# A nanobody against a Bacillus helix-turn-helix protein

The target was a helix-turn-helix domain-containing protein from Bacillus, possibly just one domain of it. Its site was a largely hydrophobic patch of helices and adjoining loops, with charged residues around the rim.

Target sequence: MMQWKALNEMDLLTLNVLELPLHQQVLIKRTLENTKQVDLGKRLGLTQEQVSAIERGKCRIPVECLAEIIRYLYKDGGSNEK

Starting nanobody: QVQLQESGGGLVQAGGSLRLSCAASGSVSRVNIMGWYRQAPGKEREFVAAITSILEEYYRDSVKGRFTISRDNAKNTVYLQMNSLKPEDTAVYYCAAWIIRRGIVNEYWGQGTQVTVSS

Computed backbone of the complex, before any changes:
Amino acid sequence: MMQWKALNEMDLLTLNVLELPLHQQVLIKRTLENTKQVDLGKRLGLTQEQVSAIERGKCRIPVECLAEIIRYLYKDGGSNEK
Amino acid sequence: QVQLQESGGGLVQAGGSLRLSCAASGSVSRVNIMGWYRQAPGKEREFVAAITSILEEYYRDSVKGRFTISRDNAKNTVYLQMNSLKPEDTAVYYCAAWIIRRGIVNEYWGQGTQVTVSS
Repeated sequence: MMQWKALNEMDLLTLNVLELPLHQQVLIKRTLENTKQVDLGKRLGLTQEQVSAIERGKCRIPVECLAEIIRYLYKDGGSNEK
Repeated sequence: QVQLQESGGGLVQAGGSLRLSCAASGSVSRVNIMGWYRQAPGKEREFVAAITSILEEYYRDSVKGRFTISRDNAKNTVYLQMNSLKPEDTAVYYCAAWIIRRGIVNEYWGQGTQVTVSS
């Protein structure tokens, strides 16, 4: 199984995941990591149906979730703020 | 080592306009997402706007239609055009960026720039 970090590094050579719309990046990371939509929803404060709609591009990412989606996509673990 | 530097804040009367800029400098390989947050005295820091490397724009509802975020990818610079300013927009505005360095995405914040809107 290819890890999310390894996919991002591979993108320098063949595929740039970071240039995809955020909803597609969410879908890719979640499926590669075998995370259920309901579990990602718990992290984001969203239902499974909302996560599914976002991943399929049927709904925009709510701005209230944007910071947590960025942390989910690009930063695992604790917060680092200045 | 990456630094974010905001500029363009100041004092303006209600109904006026300001344009904020934030440039990323240092060992910058690729800037993924840039955005703006703000914090008024006695309040929590709140999201204002963000823009991705493919120019997807996100706005807080209370600023949508009044503020416009944009970026110049060649300069690693994000801008926030603030029109029809209201006293409730008074805050310190912080630039935030998620920047790729050596294959790793890191979070960076600026020191903030004061925006004061008088009635």

Both chains are numbered sequentially, with no antibody scheme. Every structure and outcome here was computed rather than measured.

In the starting model, the binder's CDR2 lay along target residues Glu19 to Leu22 and reached across to target Leu66, which the binder's framework Phe47 also touched. CDR1 and CDR3 converged on target Ile70 and Tyr74. Each round began from the baseline, the best design up to then, and only mutations that improved on it were carried forward.

## Around the binding loops

Round 1 tried p.Ser53Ile/p.Ile104Leu. Ser53 in CDR2 only grazed target Leu18 and Glu19, and Ile104 in CDR3 had no consistent partner. Following these mutations, the complex was predicted to be about equally stable. Ile53 merely brushed target Glu19 and Leu104 remained unengaged, so the new side chains apparently buried little. The binder's Asn32 also stopped packing against target Tyr74.

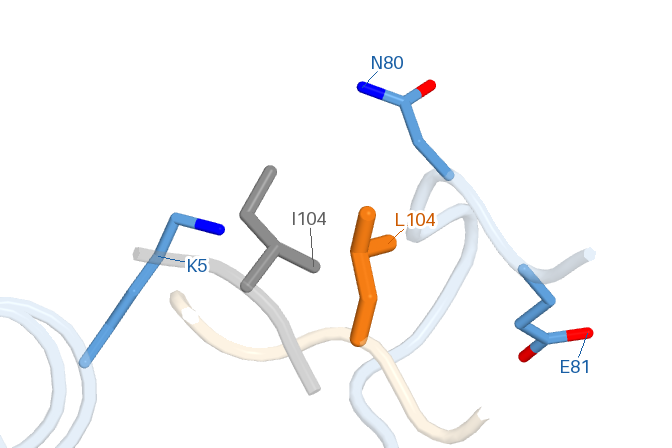
The p.Ile104Leu mutation, with the old side chain in gray, the new one in orange, and target Lys5, Asn80 and Glu81 in blue. Throughout, dashed lines are the polar contacts of just the one model drawn; some don't hold up in repeat predictions, and the text doesn't count them.

Round 2 made p.Tyr58Ala in CDR2, where the tyrosine rested on target Leu22 and Leu66. Predicted binding went down sharply. The model could no longer place the binder reliably, probably because a methyl group could not cover the hydrophobic surface that the ring had spanned.

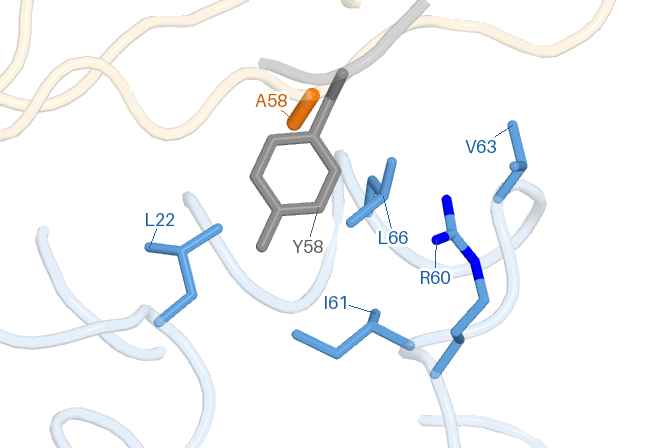
The p.Tyr58Ala mutation with target Leu22, Arg60, Ile61, Val63 and Leu66.

In round 3, the p.Arg30Asn/p.Ile100Arg variant was built from the baseline. Arg30 in CDR1 skimmed target Leu12 and Asn16, while Ile100 in CDR3 leaned on target Leu18. The variant was modelled as neither stronger nor weaker. The binder shifted, Asn30 found no lasting contact, and Arg100 still lay against target Leu18, suggesting that arginine's aliphatic stem could stand in for isoleucine.

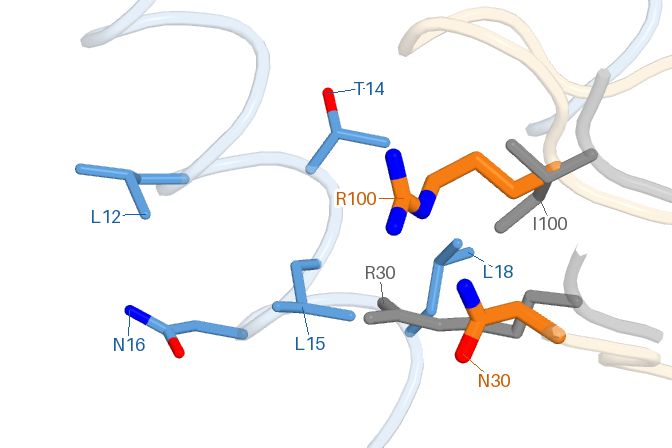
The p.Arg30Asn/p.Ile100Arg mutations with target Leu12, Asn16 and Leu18.

Round 4 combined p.Arg30Ser/p.Glu107Gln, changing the same peripheral arginine and a CDR3 glutamate that formed a salt bridge with target Lys75. With these, the binder was expected to grip about the same. In a shifted pose, Gln107 touched target Ser79 and made main-chain hydrogen bonds to target Gly78 and Asn80. The binder's Arg45 paired with target Glu81, Ile100 met target Tyr74, and Gly103 bonded to the backbone of target Lys75. These gains may have offset losing the original salt bridge and Asn32's hold on target Tyr74.

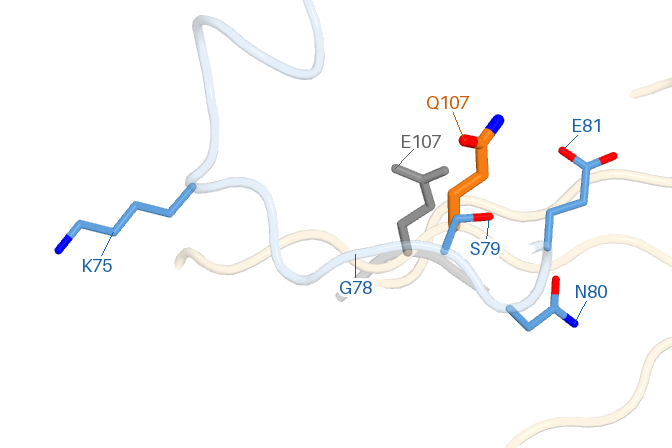
The p.Glu107Gln mutation with target Lys75 and Gly78 through Glu81.

## CDR2 and the surface around target Leu22

Round 5 introduced p.Thr52Asn/p.Val105Phe. Thr52 in CDR2 sat against target Leu22, and Val105 in CDR3 against target Tyr74. Computed binding was weakened, and no dependable pose emerged. A more polar amide beside leucine or a bulky ring beside tyrosine could each have been responsible.

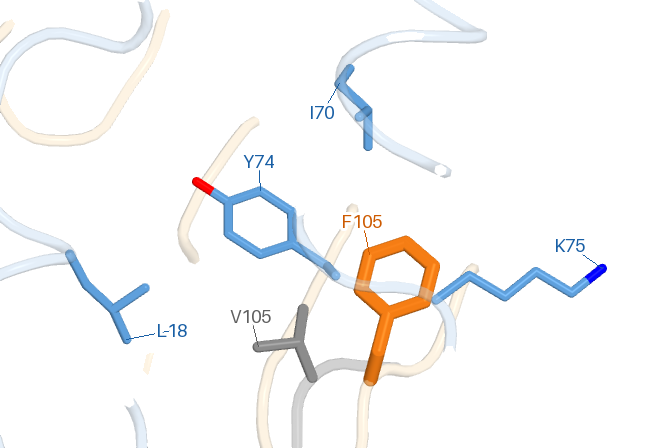
The p.Val105Phe mutation with target Leu18, Ile70, Tyr74 and Lys75.

Round 6 tested p.Ile54Tyr, at a CDR2 position that lay against target Glu19 and Pro21. Following the mutation, the modelled complex was less stable. Its geometry was uncertain, but there may have been too little room for a ring so close to the target's loop.

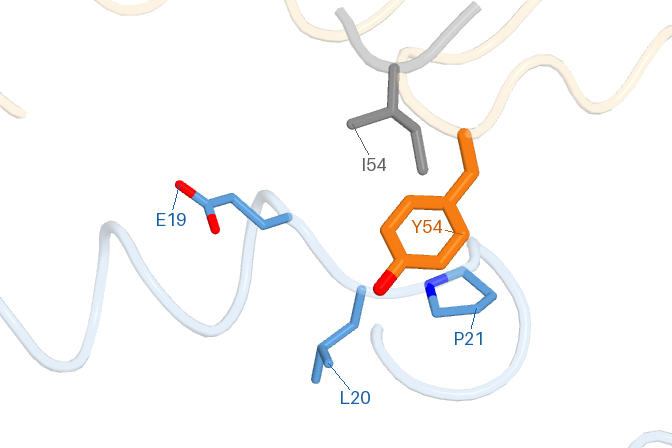
The p.Ile54Tyr mutation with target Glu19, Leu20 and Pro21.

Round 7 made p.Glu56Gln/p.Tyr59Pro in CDR2. Glu56 covered target Pro21 and hydrogen-bonded to the backbone of target Leu22, whereas Tyr59 hardly reached target Val63. Predicted binding went down, leaving the binder without a settled position. Glutamine may have been a poorer hydrogen-bond acceptor, or proline may have distorted the strand carrying Tyr58.

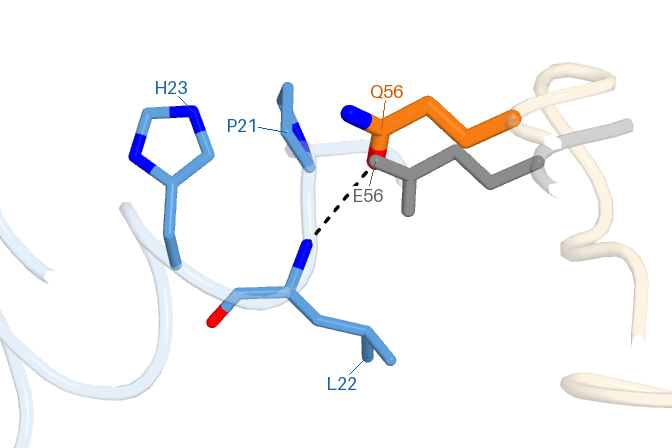
The p.Glu56Gln mutation with target Pro21, Leu22 and His23.

In round 8, the p.Tyr58Ile variant replaced the ring lying on target Leu22 and Leu66 with a branched aliphatic group. It was predicted to be the weaker binder and could not be placed with confidence. The loss was smaller than with alanine, which suggested that hydrophobic bulk helped but did not replace tyrosine's reach and flat face.

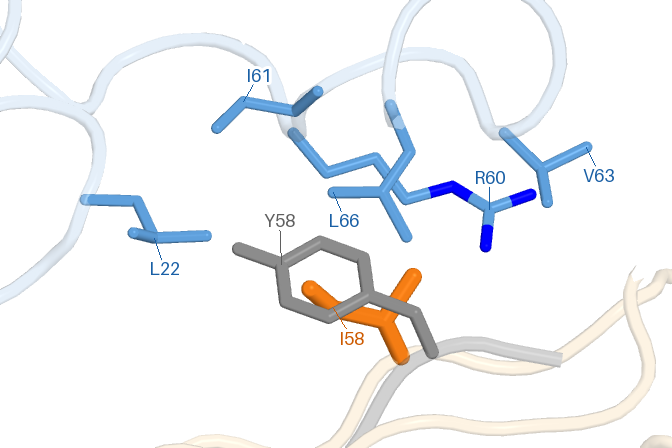
The p.Tyr58Ile mutation with target Leu22, Arg60, Ile61, Val63 and Leu66.

## CDR1 and its neighbouring loops

Round 9 paired p.Asn32Val/p.Tyr58Leu. Asn32 in CDR1 both touched and hydrogen-bonded to target Tyr74, while Tyr58 bridged target Leu22 and Leu66. With these mutations, the binder was expected to grip worse. There was no trustworthy structure to inspect. Losing the ring at 58 fitted the earlier results, although valine's inability to make a side-chain hydrogen bond could also have mattered.

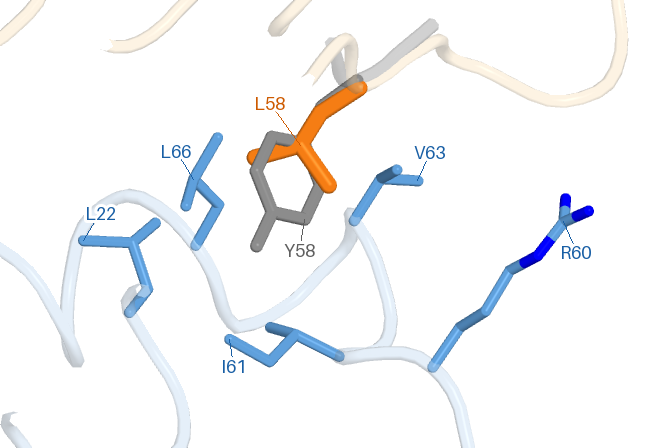
The p.Tyr58Leu mutation with target Leu22, Arg60, Ile61, Val63 and Leu66.

Round 10 introduced p.Asn32Tyr/p.Ile54Gly, replacing the asparagine on target Tyr74 and the isoleucine on target Glu19 and Pro21. Predicted binding was improved, and this became the baseline. The binder resettled with Tyr32 against target Leu18, Leu22, Gln25 and Tyr74, hydrogen-bonded to that glutamine, while Gly54 only brushed target Glu19. The binder's Arg30 now leaned on target Leu18, Ser53 bonded to that leucine's backbone, and Arg45 formed a salt bridge with target Glu81. Plausibly the ring filled a hollow while glycine let CDR2 move closer, but neither mutation was tested alone.

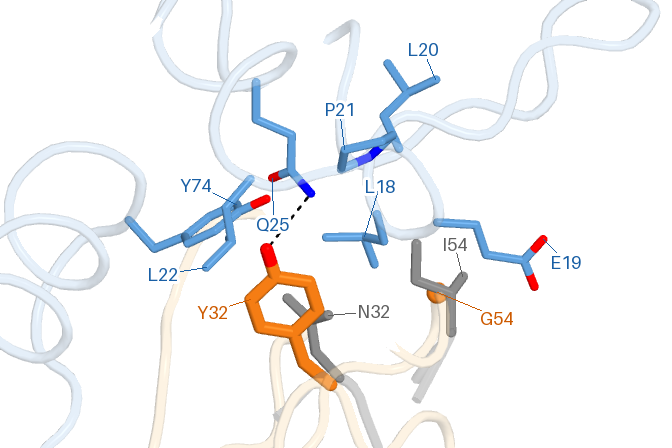
The p.Asn32Tyr/p.Ile54Gly mutations with target Leu18 through Leu22, Gln25 and Tyr74.

Round 11 tried p.Glu57Gln/p.Asn106Gln. The backbone of Glu57 in CDR2 hydrogen-bonded to target Arg60, and Asn106 in CDR3 touched target Gly77 and bonded to its backbone. Following the mutations, the computed complex was about as stable as before. Gln57 kept its bond, as one would expect of a main-chain interaction. Gln106 lost its bond but stayed against the glycine, apparently at little cost.

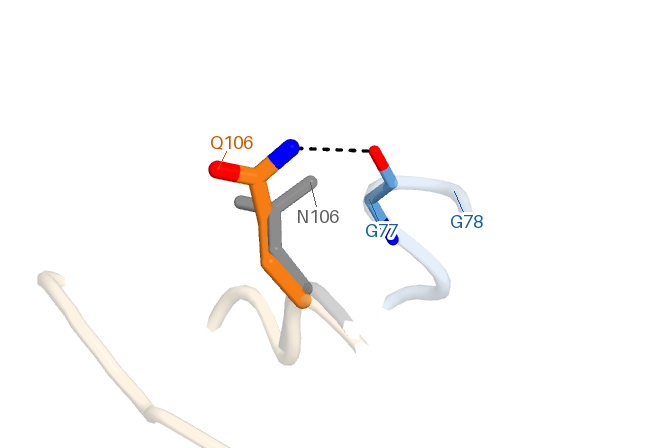
The p.Asn106Gln mutation with target Gly77 and Gly78.

## The face around target Ile70 and Tyr74

Round 12 made p.Thr52Val/p.Ile100Tyr. Thr52 contacted target Leu22, and Ile100 by now touched both target Leu18 and Tyr74. Predicted binding fell steeply, with no well-defined pose. Valine is nearly threonine's shape, so the missing hydroxyl may have mattered, or Tyr100 may have crowded the surface already occupied by the binder's Tyr32.

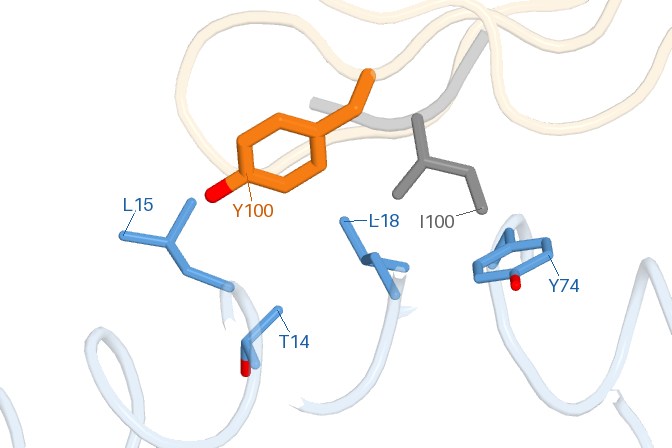
The p.Ile100Tyr mutation with target Thr14, Leu15, Leu18 and Tyr74.

In round 13, the p.Trp98Phe/p.Ile100Arg variant altered CDR3, where Trp98 lay on target Ile70 and Ile100 on target Leu18 and Tyr74. It was modelled as the stronger binder and became the baseline. The pose moved, bringing Phe98 against target Ile70 and Arg71, and Arg100 against target Glu9. The binder's Ile33 reached target Leu66, Val105 reached target Lys75, and Glu107 formed a salt bridge with target Arg71, although Tyr32 let go of target Leu22 and Gln25. The smaller ring may have allowed a closer fit while arginine found an acidic neighbour. Arg100 had brought no gain as part of round 3, so any benefit from it probably depended on its surroundings.

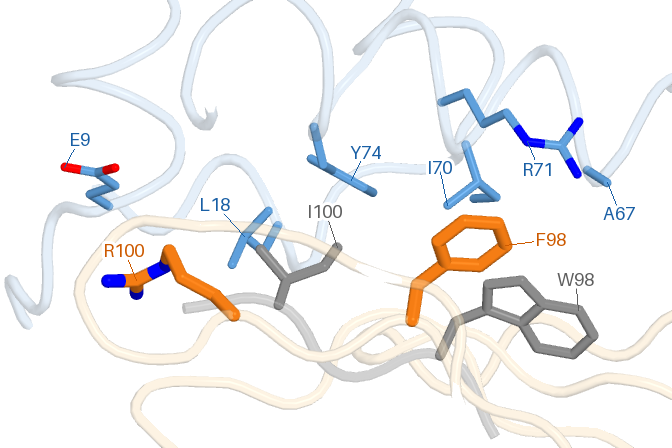
The p.Trp98Phe/p.Ile100Arg mutations with target Glu9, Leu18, Ala67, Ile70, Arg71 and Tyr74.

Round 14 tested p.Ile33Leu in CDR1, where isoleucine rested on target Leu66 and Ile70. With this mutation alone, the binder was predicted to grip better, and it was carried forward. Leu33 kept the same partners, so its own contacts did not explain the gain. Moving the branch point may have eased the fit nearby: Phe98 picked up target Ala67 and Arg100 bonded to the backbone of target Tyr74, while Tyr58 left target Leu22.

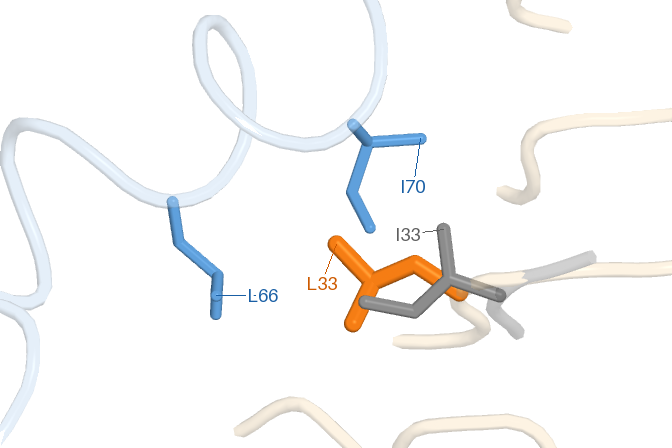
The p.Ile33Leu mutation with target Leu66 and Ile70.

## Binder position 32 and the flanks of the site

Round 15 introduced p.Tyr32Leu/p.Tyr58Ile. Tyr32 sat against target Leu18 and Tyr74, and Tyr58 now spread over target Arg60, Ile61, Val63 and Leu66. Computed binding was greatly weakened. Leu32 kept its predecessor's partners, but Ile58 retained only target Leu66. Target Arg60 lost its bond to the binder's Glu57 and lay near the like-charged binder Lys64. CDR3 also traded hydrogen bonds to target Tyr74 and Lys75 for others to target Lys5 and Asn8. The contacts pointed mainly to position 58, in keeping with round 8, without clearing Leu32.

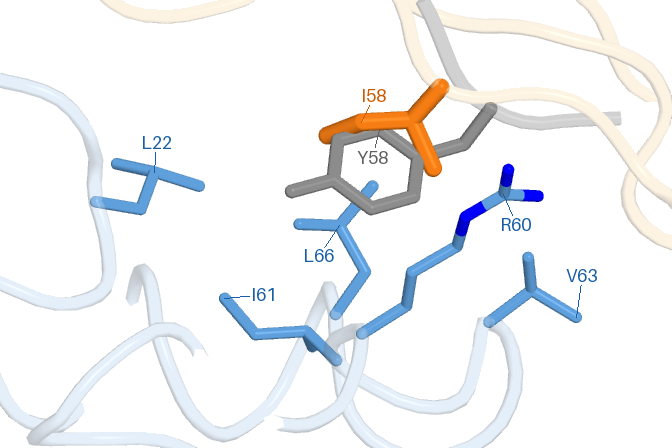
The p.Tyr58Ile mutation with target Leu22, Arg60, Ile61, Val63 and Leu66.

Round 16 tried p.Tyr32Met/p.Arg100Leu. Tyr32 touched target Leu18 and Tyr74, while Arg100 formed a salt bridge with target Glu9 and hydrogen-bonded to target Asn8 and the backbone of target Tyr74. Following the mutations, the predicted complex was far less stable. Met32 preserved the packing, but Leu100 had no steady partner, and the binder's Asn106 lost a hydrogen bond to target Lys75. Loss of the arginine's polar network was the likelier cause, though methionine may have contributed.

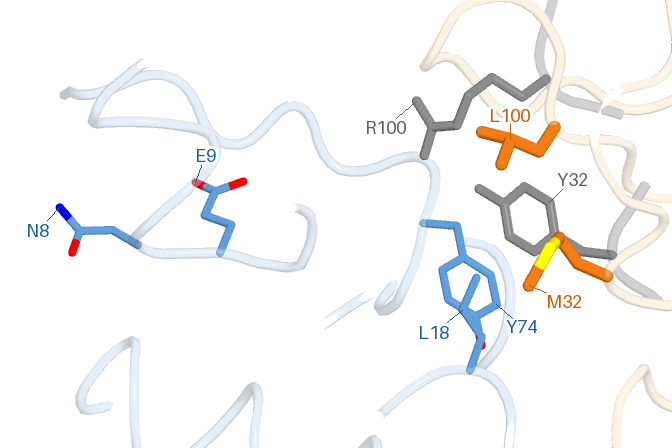
The p.Tyr32Met/p.Arg100Leu mutations with target Asn8, Glu9, Leu18 and Tyr74.

Round 17 made p.Tyr32Asn/p.Gly54Ile, restoring the starting residues where Tyr32 lay on target Leu18 and Tyr74 and Gly54 grazed that leucine. Expected binding went down a long way, and the binder's placement became uncertain. The pair from round 10 thus still seemed important after the later changes, although their separate shares remained unknown.

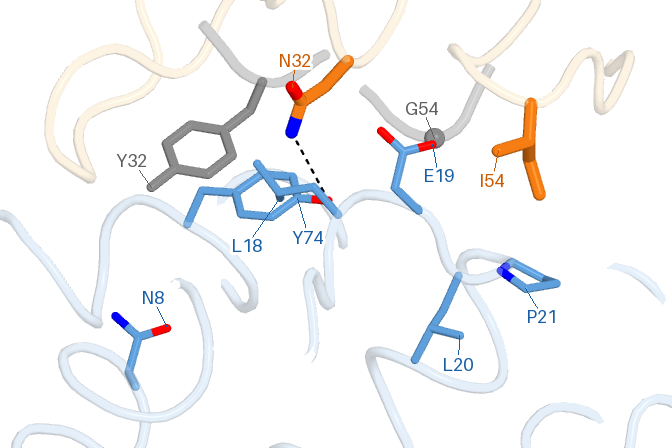
The p.Tyr32Asn/p.Gly54Ile mutations with target Asn8, Leu18 through Pro21, and Tyr74.

## The whole interface

The best design came from round 14 and carried p.Asn32Tyr/p.Ile33Leu/p.Ile54Gly/p.Trp98Phe/p.Ile100Arg. It was predicted to bind far better than the start, with a confidently modelled interface.

Final nanobody: QVQLQESGGGLVQAGGSLRLSCAASGSVSRVYLMGWYRQAPGKEREFVAAITSGLEEYYRDSVKGRFTISRDNAKNTVYLQMNSLKPEDTAVYYCAAFIRRRGIVNEYWGQGTQVTVSS

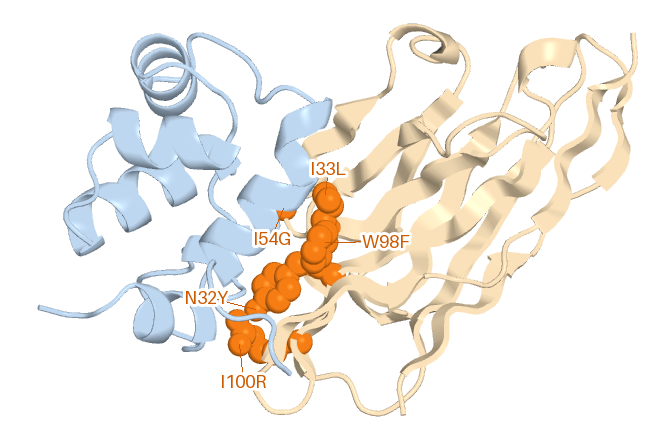
The final complex, with the target in pale blue, the binder in pale orange, and side chains that differ from the start as orange spheres.

The predictions favored a binder with a closely fitted hydrophobic centre. Tyr58 covered target Arg60, Ile61, Val63 and Leu66, and every variant that replaced it fared worse. Leucine suited binder position 33 better than isoleucine against target Leu66 and Ile70, with Phe98 alongside on the same helix. Tyr32 on target Leu18 and Tyr74 was favored in company with Gly54.

At the rim, the favored design offered complementary polar groups: Arg100 for target Asn8 and Glu9, Glu56 for the backbone of target Leu22, and Glu107 for target Arg71. Binder positions 30, 53, 57, 104, 106 and 107 tolerated the substitutions tried, at least in earlier baselines.

The predictions argued against small or aliphatic residues at binder position 58 and bulk at 54. Less certainly, because the evidence came from paired mutations, they also argued against replacing Tyr32 or Thr52, and against leucine or tyrosine at 100, phenylalanine at 105, glutamine at 56 and proline at 59.